User: The target is a nucleotidyltransferase substrate binding protein of the HI0074 family, from Bacillales.

Target sequence: MDKDRLLEKLSNYERAQMRLYEATLINEEEPIIYDGVIQRFKFTFELSWKVMKVFLAYMGVTEPSSPRTTIKEAFAYGLIEDGETWIDMLIDRNKTSHLYDEAESKRIYDKIKCSYQPLLSRLYERLKEEINNLE

Starting binder: DEAARKAKQVREFIEGAIFFGEYDAKHASSESDADAIIAITTKLVADALEILELAKTDPEAAKKRLKELRKLFLGSDKFVNQ

A model of the two together, with the target as the first chain:
């Protein structure tokens, strides 16, 4: 495993979480806005566990093969905190495949804005710190 | 130093194993799966405590043993409904 692959994943994740953050700054509460934020969340979450997987493999810890096992190992490694909220994020991400109810879309949108987006941004900052300490 | 860093990693693993052992057992789809999770968690913690002592005197051996223990930890996910 080489550092260039990890840096590429980190760069892709940086852009995804920034675009999600920007979307959460829109102050309009309309279904089209909920859909846009949810779509960026889905993509950002997907990249989050993939970059954690590559990081854990690069550090020689383990190579988890699913979103759930990646979250478990990342928590047990000390890369992330609040394991329960990270699992909630996975559950809500899975629910986004079948959102036909505006109330459920708004519920998930609110959780993304208040809880999930900050966690996804904090992960980016933590990974940047960890990778910079490698040289 | 290396011994202190390894000990910190082992302590973090213990905390993670306990948290997910309790969380997963509560959400297991059967009592049999919950019992299996508890048994694996008990073994993970017991072995990790031995590794914590080992890390004080032989960090490289502790590193190797912890890596094997992490594989068992990840493998326990098979008892959890996804």
């Amino acid at each position: 495993m080489d550092k260039d692959r990890l840096l590429e994943k980190l760069s892709n994740y940086e852009r995804a979480q920034m675009r999600l953050y920007e979307a959460t700054l829109i102050n309009e509460e309309e279904p089209i806005i909920y859909d846009g934020v949810i779509q960026r969340f889905k993509f950002t979450f997907e990249l989050s566990w993939k970059v954690m997987k590559v990081f854990l493999a690069y550090m020689g810890v383990t190579e988890p093969s699913s979103p759930r096992t990646t979250i478990k190992e990342a928590f047990a490694y000390g890369l992330i905190e609040d394991g329960e909220t990270w699992i909630d994020m996975l559950i809500d991400r899975n629910k986004t495949s079948h959102l036909y109810d505006e109330a459920e879309s708004k519920r998930i949108y609110d959780k993304i804005k208040c809880s999930y987006q900050p966690l996804l941004s904090r992960l980016y900052e933590r990974l940047k710190e960890e990778i910079n300490n490698l040289e | 130093d290396e011994a202190a860093r390894k000990a910190k990693q082992v302590r973090e693993f213990i905390e993670g194993a306990i948290f997910f052992g309790e969380y997963d057992a509560k959400h297991a789809s059967s009592e049999s799966d919950a019992d299996a999770i508890i048994a694996i968690t008990t073994k993970l913690v017991a072995d990790a405590l031995e590794i914590l002592e080992l890390a004080k005197t032989d960090p490289e051996a502790a590193k190797k043993r912890l890596k094997e223990l992490r594989k068992l930890f990840l493998g326990s996910d098979k008892f959890v409904n996804q």

Expert: All structures and effects described here are computed predictions, not measurements.

User: What does Y23->R do in the binder's first helix?

Expert: Y23 rests against target E84 and I87. The predicted effect is strongly negative relative to the starting design, our reference. The mutant has no reliable placement on the target, possibly because arginine replaces the ring's broad packing surface poorly.

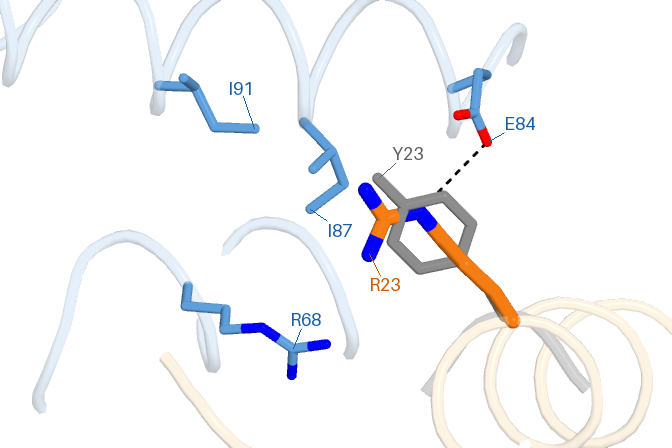
Y23->R near target R68, E84, I87 and I91, with the old side chain gray, the new one orange and target residues blue. Dashes in these pictures mark polar contacts in a single prediction; the description keeps to bonds found in a majority of the models.

User: What about Y23->R + E31->K?

Expert: This adds a change at E31, a helix 2 residue with no lasting target contact. The predicted effect is neutral, so the reference stays. R23 packs against target E84 and I87 and forms a salt bridge with E84, though it lies near the like-charged target R68. Binder D24 loses its bridge to target K72, and binder L74 its contact with target E73. Arginine can therefore fit here, but K31 makes no steady contact, leaving its compensating effect unexplained.

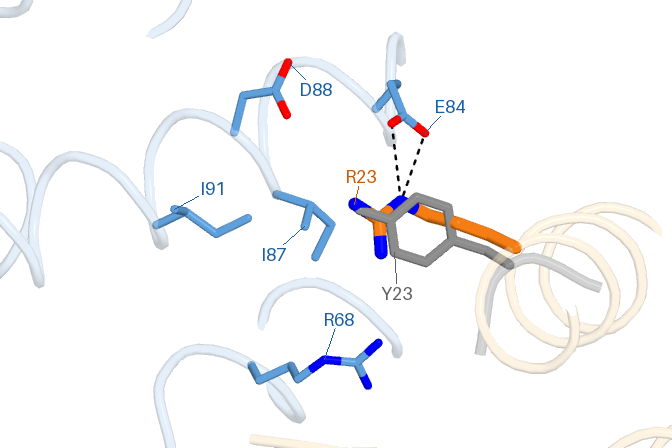
Y23->R with target R68, E84, I87, D88 and I91.

User: How does F13->V fare?

Expert: F13, in helix 1, shares a backbone-to-backbone hydrogen bond with target A76. The predicted effect is very negative, and no dependable complex emerges. Valine has the same backbone groups, so the ring may be needed to hold this segment in position.

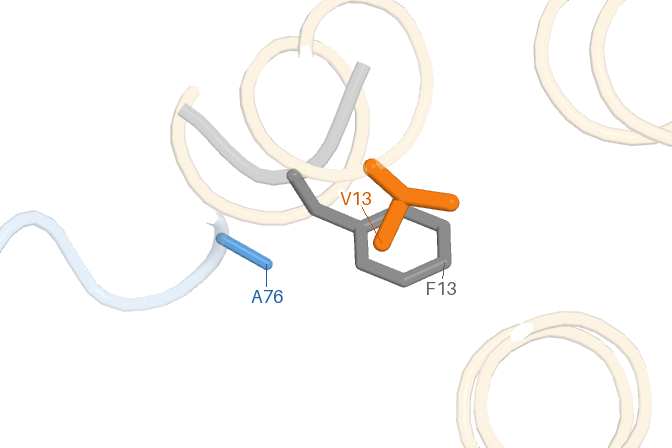
F13->V beside target A76.

User: And D24->E?

Expert: From helix 1, D24 forms salt bridges with target R68 and K72. This change has a large negative predicted effect, leaving the binder's position uncertain. The charge is unchanged, which suggests that glutamate's extra length suits these two partners poorly.

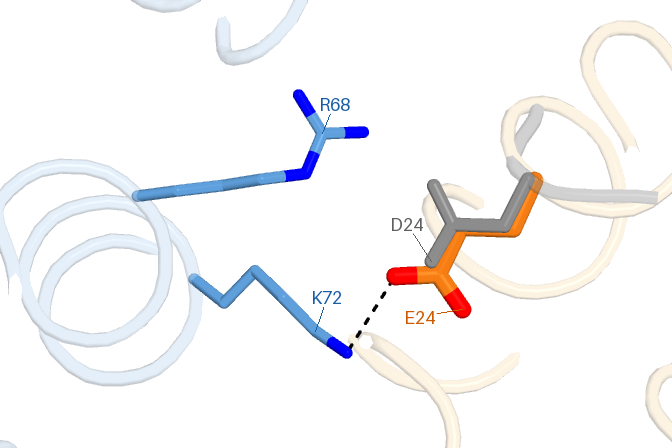
D24->E with target R68 and K72.

User: What happens with F19->I + L74->Y?

Expert: F19 in helix 1 lies against target F75, G83 and E84, while L74 in helix 3 meets target T62, P64, T69 and E73. The prediction is strongly negative, with no settled binding arrangement. Isoleucine may cover too little surface, or tyrosine may crowd the leucine's site, but the two cannot be judged separately.

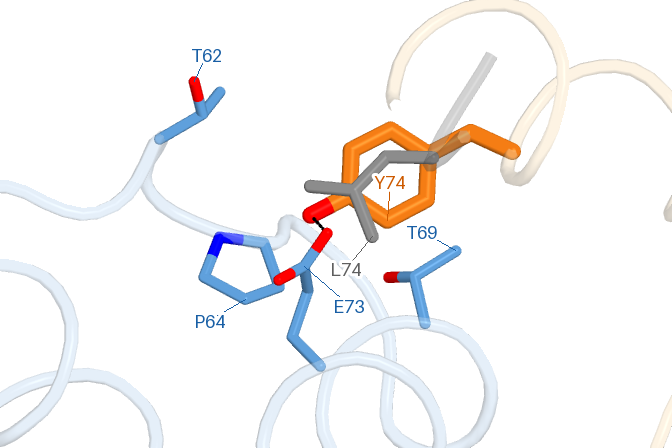
L74->Y among target T62, P64, T69 and E73.

User: What does G16->F do?

Expert: G16, in helix 1, only grazes target F75 and A76. The predicted effect is sharply negative, and the mutant cannot be placed with confidence. There is probably too little room for a ring where this helix approaches the target.

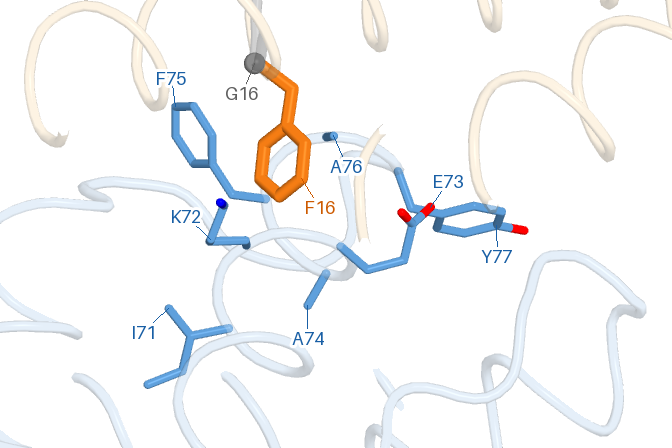
G16->F overlaid on the earlier design's pose, with target residues I71 through Y77.

User: And G16->W?

Expert: Tryptophan replaces the same glycine beside target F75 and A76. Its predicted effect is also strongly negative, without a reliable pose. Both results fit a shortage of space, although neither tells us about small side chains.

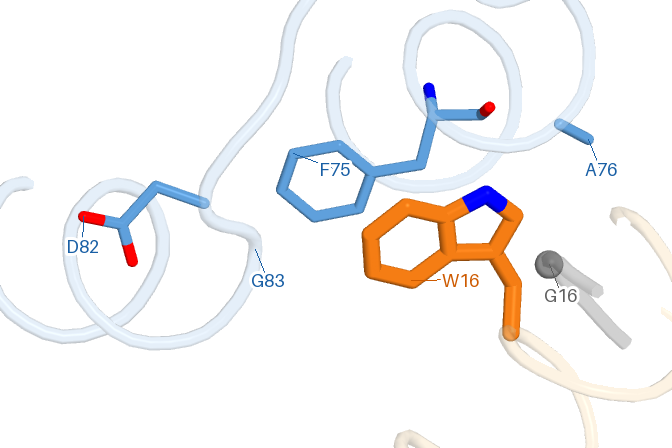
G16->W with target F75, A76, D82 and G83.

User: How about E12->L?

Expert: E12, in helix 1, makes only glancing contact with target A76, Y77 and G78. The predicted effect is positive, and this mutant becomes the reference. L12 packs against target Y77, and binder Q9 now both touches that tyrosine and hydrogen bonds to its backbone. Binder D24 loses its bridge to target K72. A nonpolar side chain probably suits the aromatic neighbor better than a carboxylate does, enough to outweigh that loss.

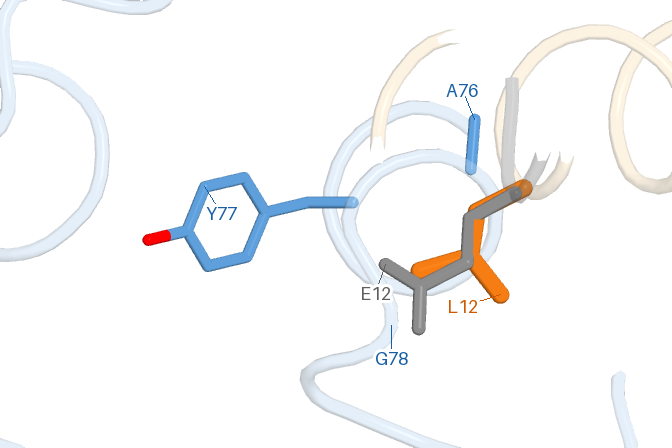
E12->L with target A76, Y77 and G78.

User: With L12 in place, what does R70->K + Q82->N do?

Expert: R70 in helix 3 contacts target V61 and forms a salt bridge with target E73. The binder's terminal Q82 just brushes target R68. Together the changes have a large negative predicted effect. K70 keeps the bridge but loses V61, and N82 only skims target R68 and I91. Binder Q9 lets go of target Y77 and binder F73 of target A76, although binder D77 gains packing against target K72. Arginine's reach may matter beyond its charge, but the terminal change could also contribute.

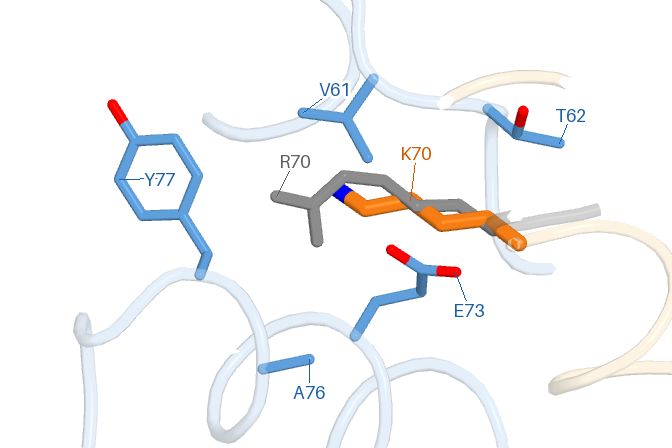
R70->K with target V61, T62, E73, A76 and Y77.

User: What about F73->I?

Expert: Binder F73, in helix 3, lies against target K72 and A76 and has a backbone hydrogen bond to K72. The predicted effect is very negative, with no trustworthy placement. Hydrophobic character alone seems insufficient, perhaps because a branched side chain cannot mimic a flat ring.

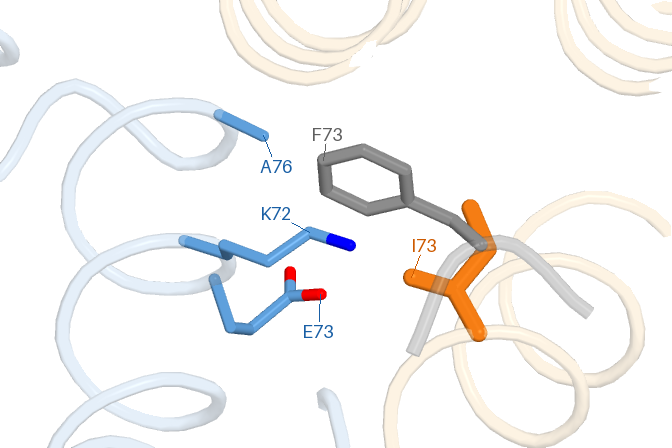
F73->I overlaid on the earlier design's pose, with target K72, E73 and A76.

User: How does F13->R turn out?

Expert: F13 still makes its backbone hydrogen bond to target A76 in the reference. For arginine the prediction is strongly negative, and the complex is poorly defined. Arginine favors helices more than valine does, so loss of the ring is the likelier shared cause, though the contacts do not show why.

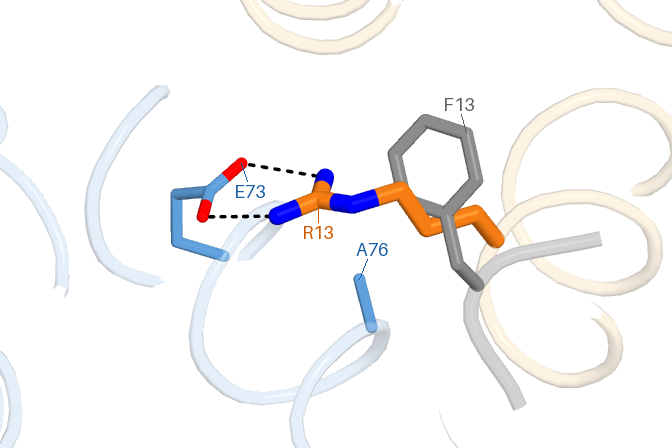
F13->R with target E73 and A76.

User: And F73->Q?

Expert: This replaces the ring lying against target K72 and A76 with a polar amide. A large negative effect is predicted, with no clear docking position. Like isoleucine, glutamine probably lacks the surface to cover the alanine and the lysine's hydrocarbon stem.

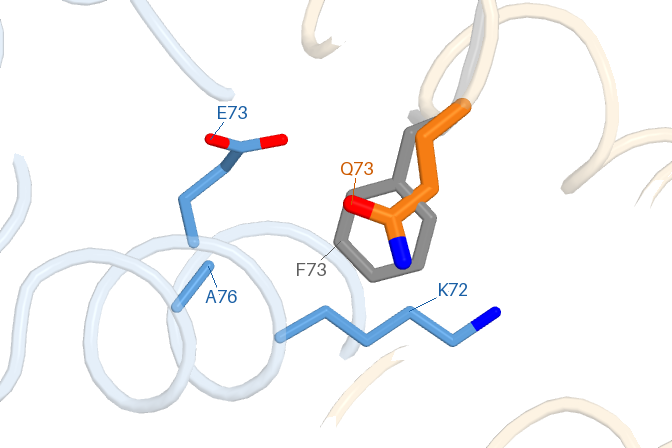
F73->Q with target K72, E73 and A76.

User: What comes of Y23->I + F73->L?

Expert: Y23 contacts target E84 and I87, and F73 contacts target K72 and A76. The predicted effect is sharply negative. The binder adopts a different pose, with I23 against target R19, E22 and A23, and L73 against target I32. Removing both rings may leave too little packing to favor the original site, although neither change can be blamed alone.

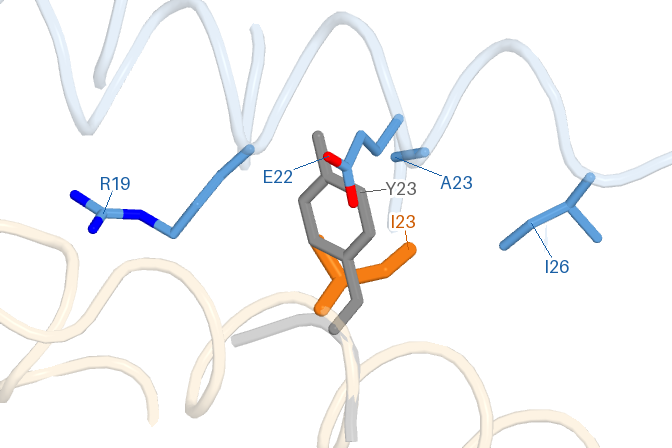
Y23->I with target R19, E22, A23 and I26, the earlier binder overlaid on the mutant's pose.

User: What does F13->V do now that the binder carries L12?

Expert: The contact at stake is again the backbone bond to target A76. The predicted effect remains strongly negative, with no reliable placement. The added packing from L12 apparently cannot make up for losing the neighboring phenylalanine.

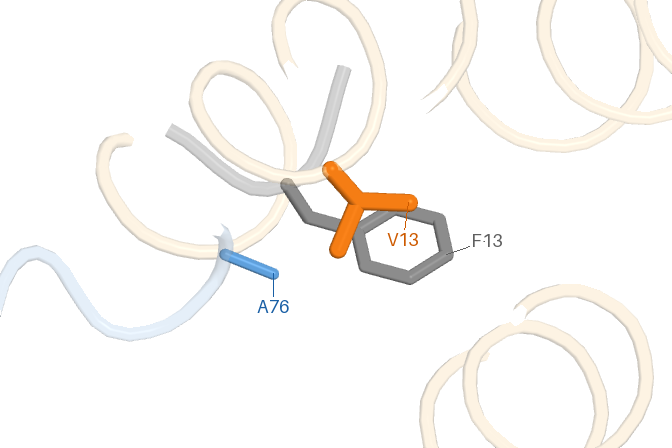
F13->V next to target A76.

User: How about D77->Q?

Expert: Binder D77, in helix 3, forms salt bridges with target R68 and K72 and touches target T69. The prediction is very negative, and the binding arrangement becomes uncertain. A neutral amide cannot form those bridges, so this basic patch probably needs an acidic partner, though the added length may also matter.

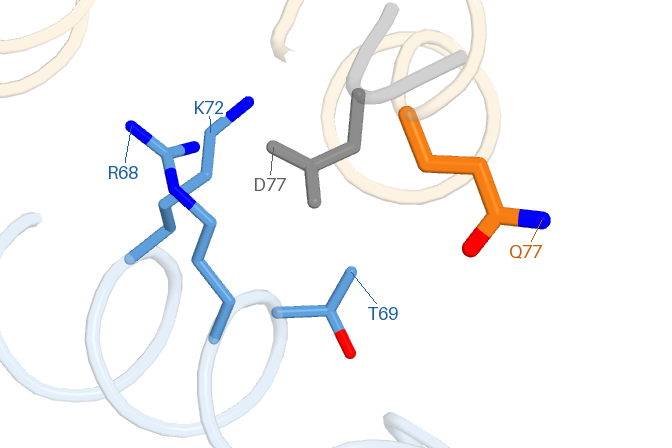
D77->Q overlaid on the earlier design's pose, with target R68, T69 and K72.

User: What happens with T41->S + L49->K?

Expert: Both residues sit in helix 2, and neither touches the target consistently. The predicted effect is strongly positive, making this mutant the reference. S41 and K49 also lack steady target contacts, but binder D24 regains its salt bridge to target K72. An indirect shift in the binder's helices is possible, but the contacts do not establish the cause or which change is responsible.

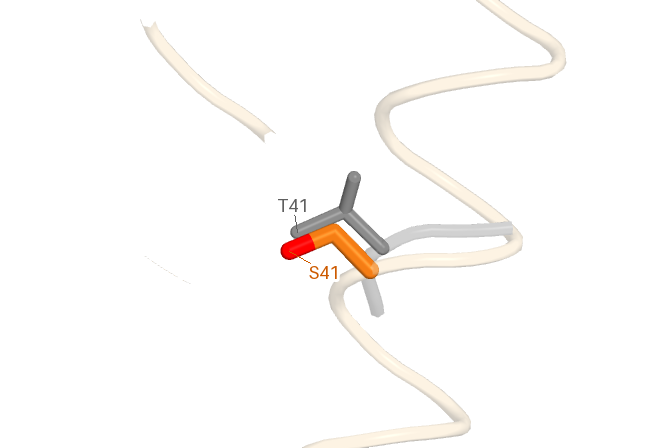
T41->S, with no target residue near enough to draw.

User: And F79->Y?

Expert: F79, in helix 3, has no persistent target contact. The predicted effect is essentially neutral, so the reference keeps F79. Y79 makes no steady contact either, which may be why its added hydroxyl matters little.

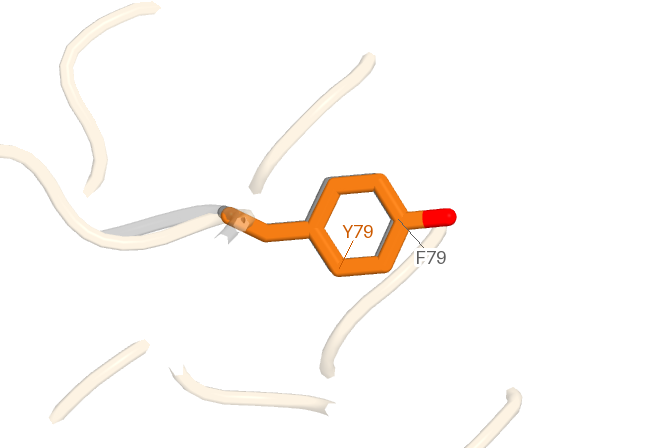
F79->Y, with no target residue within drawing range.

User: Which design is best overall?

Expert: It carries E12->L + T41->S + L49->K. Its predicted effect relative to the start is strongly positive, and its interface is modelled with confidence.

Final binder: DEAARKAKQVRLFIEGAIFFGEYDAKHASSESDADAIIAISTKLVADAKEILELAKTDPEAAKKRLKELRKLFLGSDKFVNQ

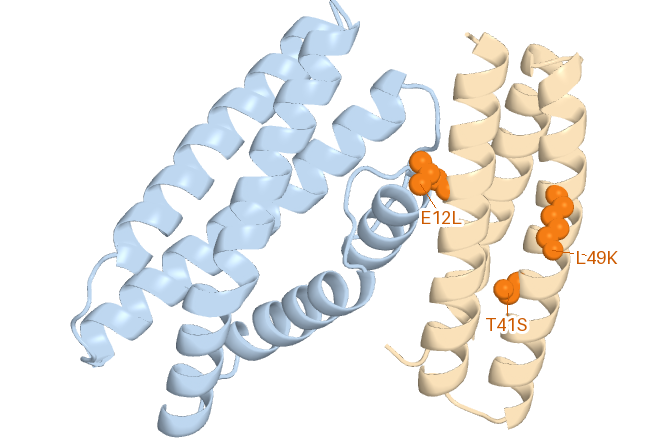
The whole final complex, with the target pale blue, the binder pale orange and side chains that differ from the start as orange spheres.

User: What does this target want from a binder?

Expert: The predictions favor close packing from helices 1 and 3, supported by matched charges. On binder helix 1, that means nonpolar L12 and hydrogen-bonding Q9 at target Y77, phenylalanine at position 13 with its backbone bond to target A76, and aromatic F19, F20 and Y23 across target F75, E84 and I87. On helix 3, they favor the F73 ring against target K72 and A76, and L74 beside target T62, P64 and T69. The binder's short acidic D24 and D77 pair with target R68 and K72, while its R70 pairs with target E73. Support for binder F19, R70 and L74 comes from contacts and paired changes, and for Q9 and F20 from contacts alone.

The predictions disfavor bulky rings at binder position 16, removing the rings at 13 or 73, lengthening D24 and neutralizing D77. Arginine at 23 is tolerated here only alongside K31. Away from the interface, they favor keeping S41 and K49 together in helix 2.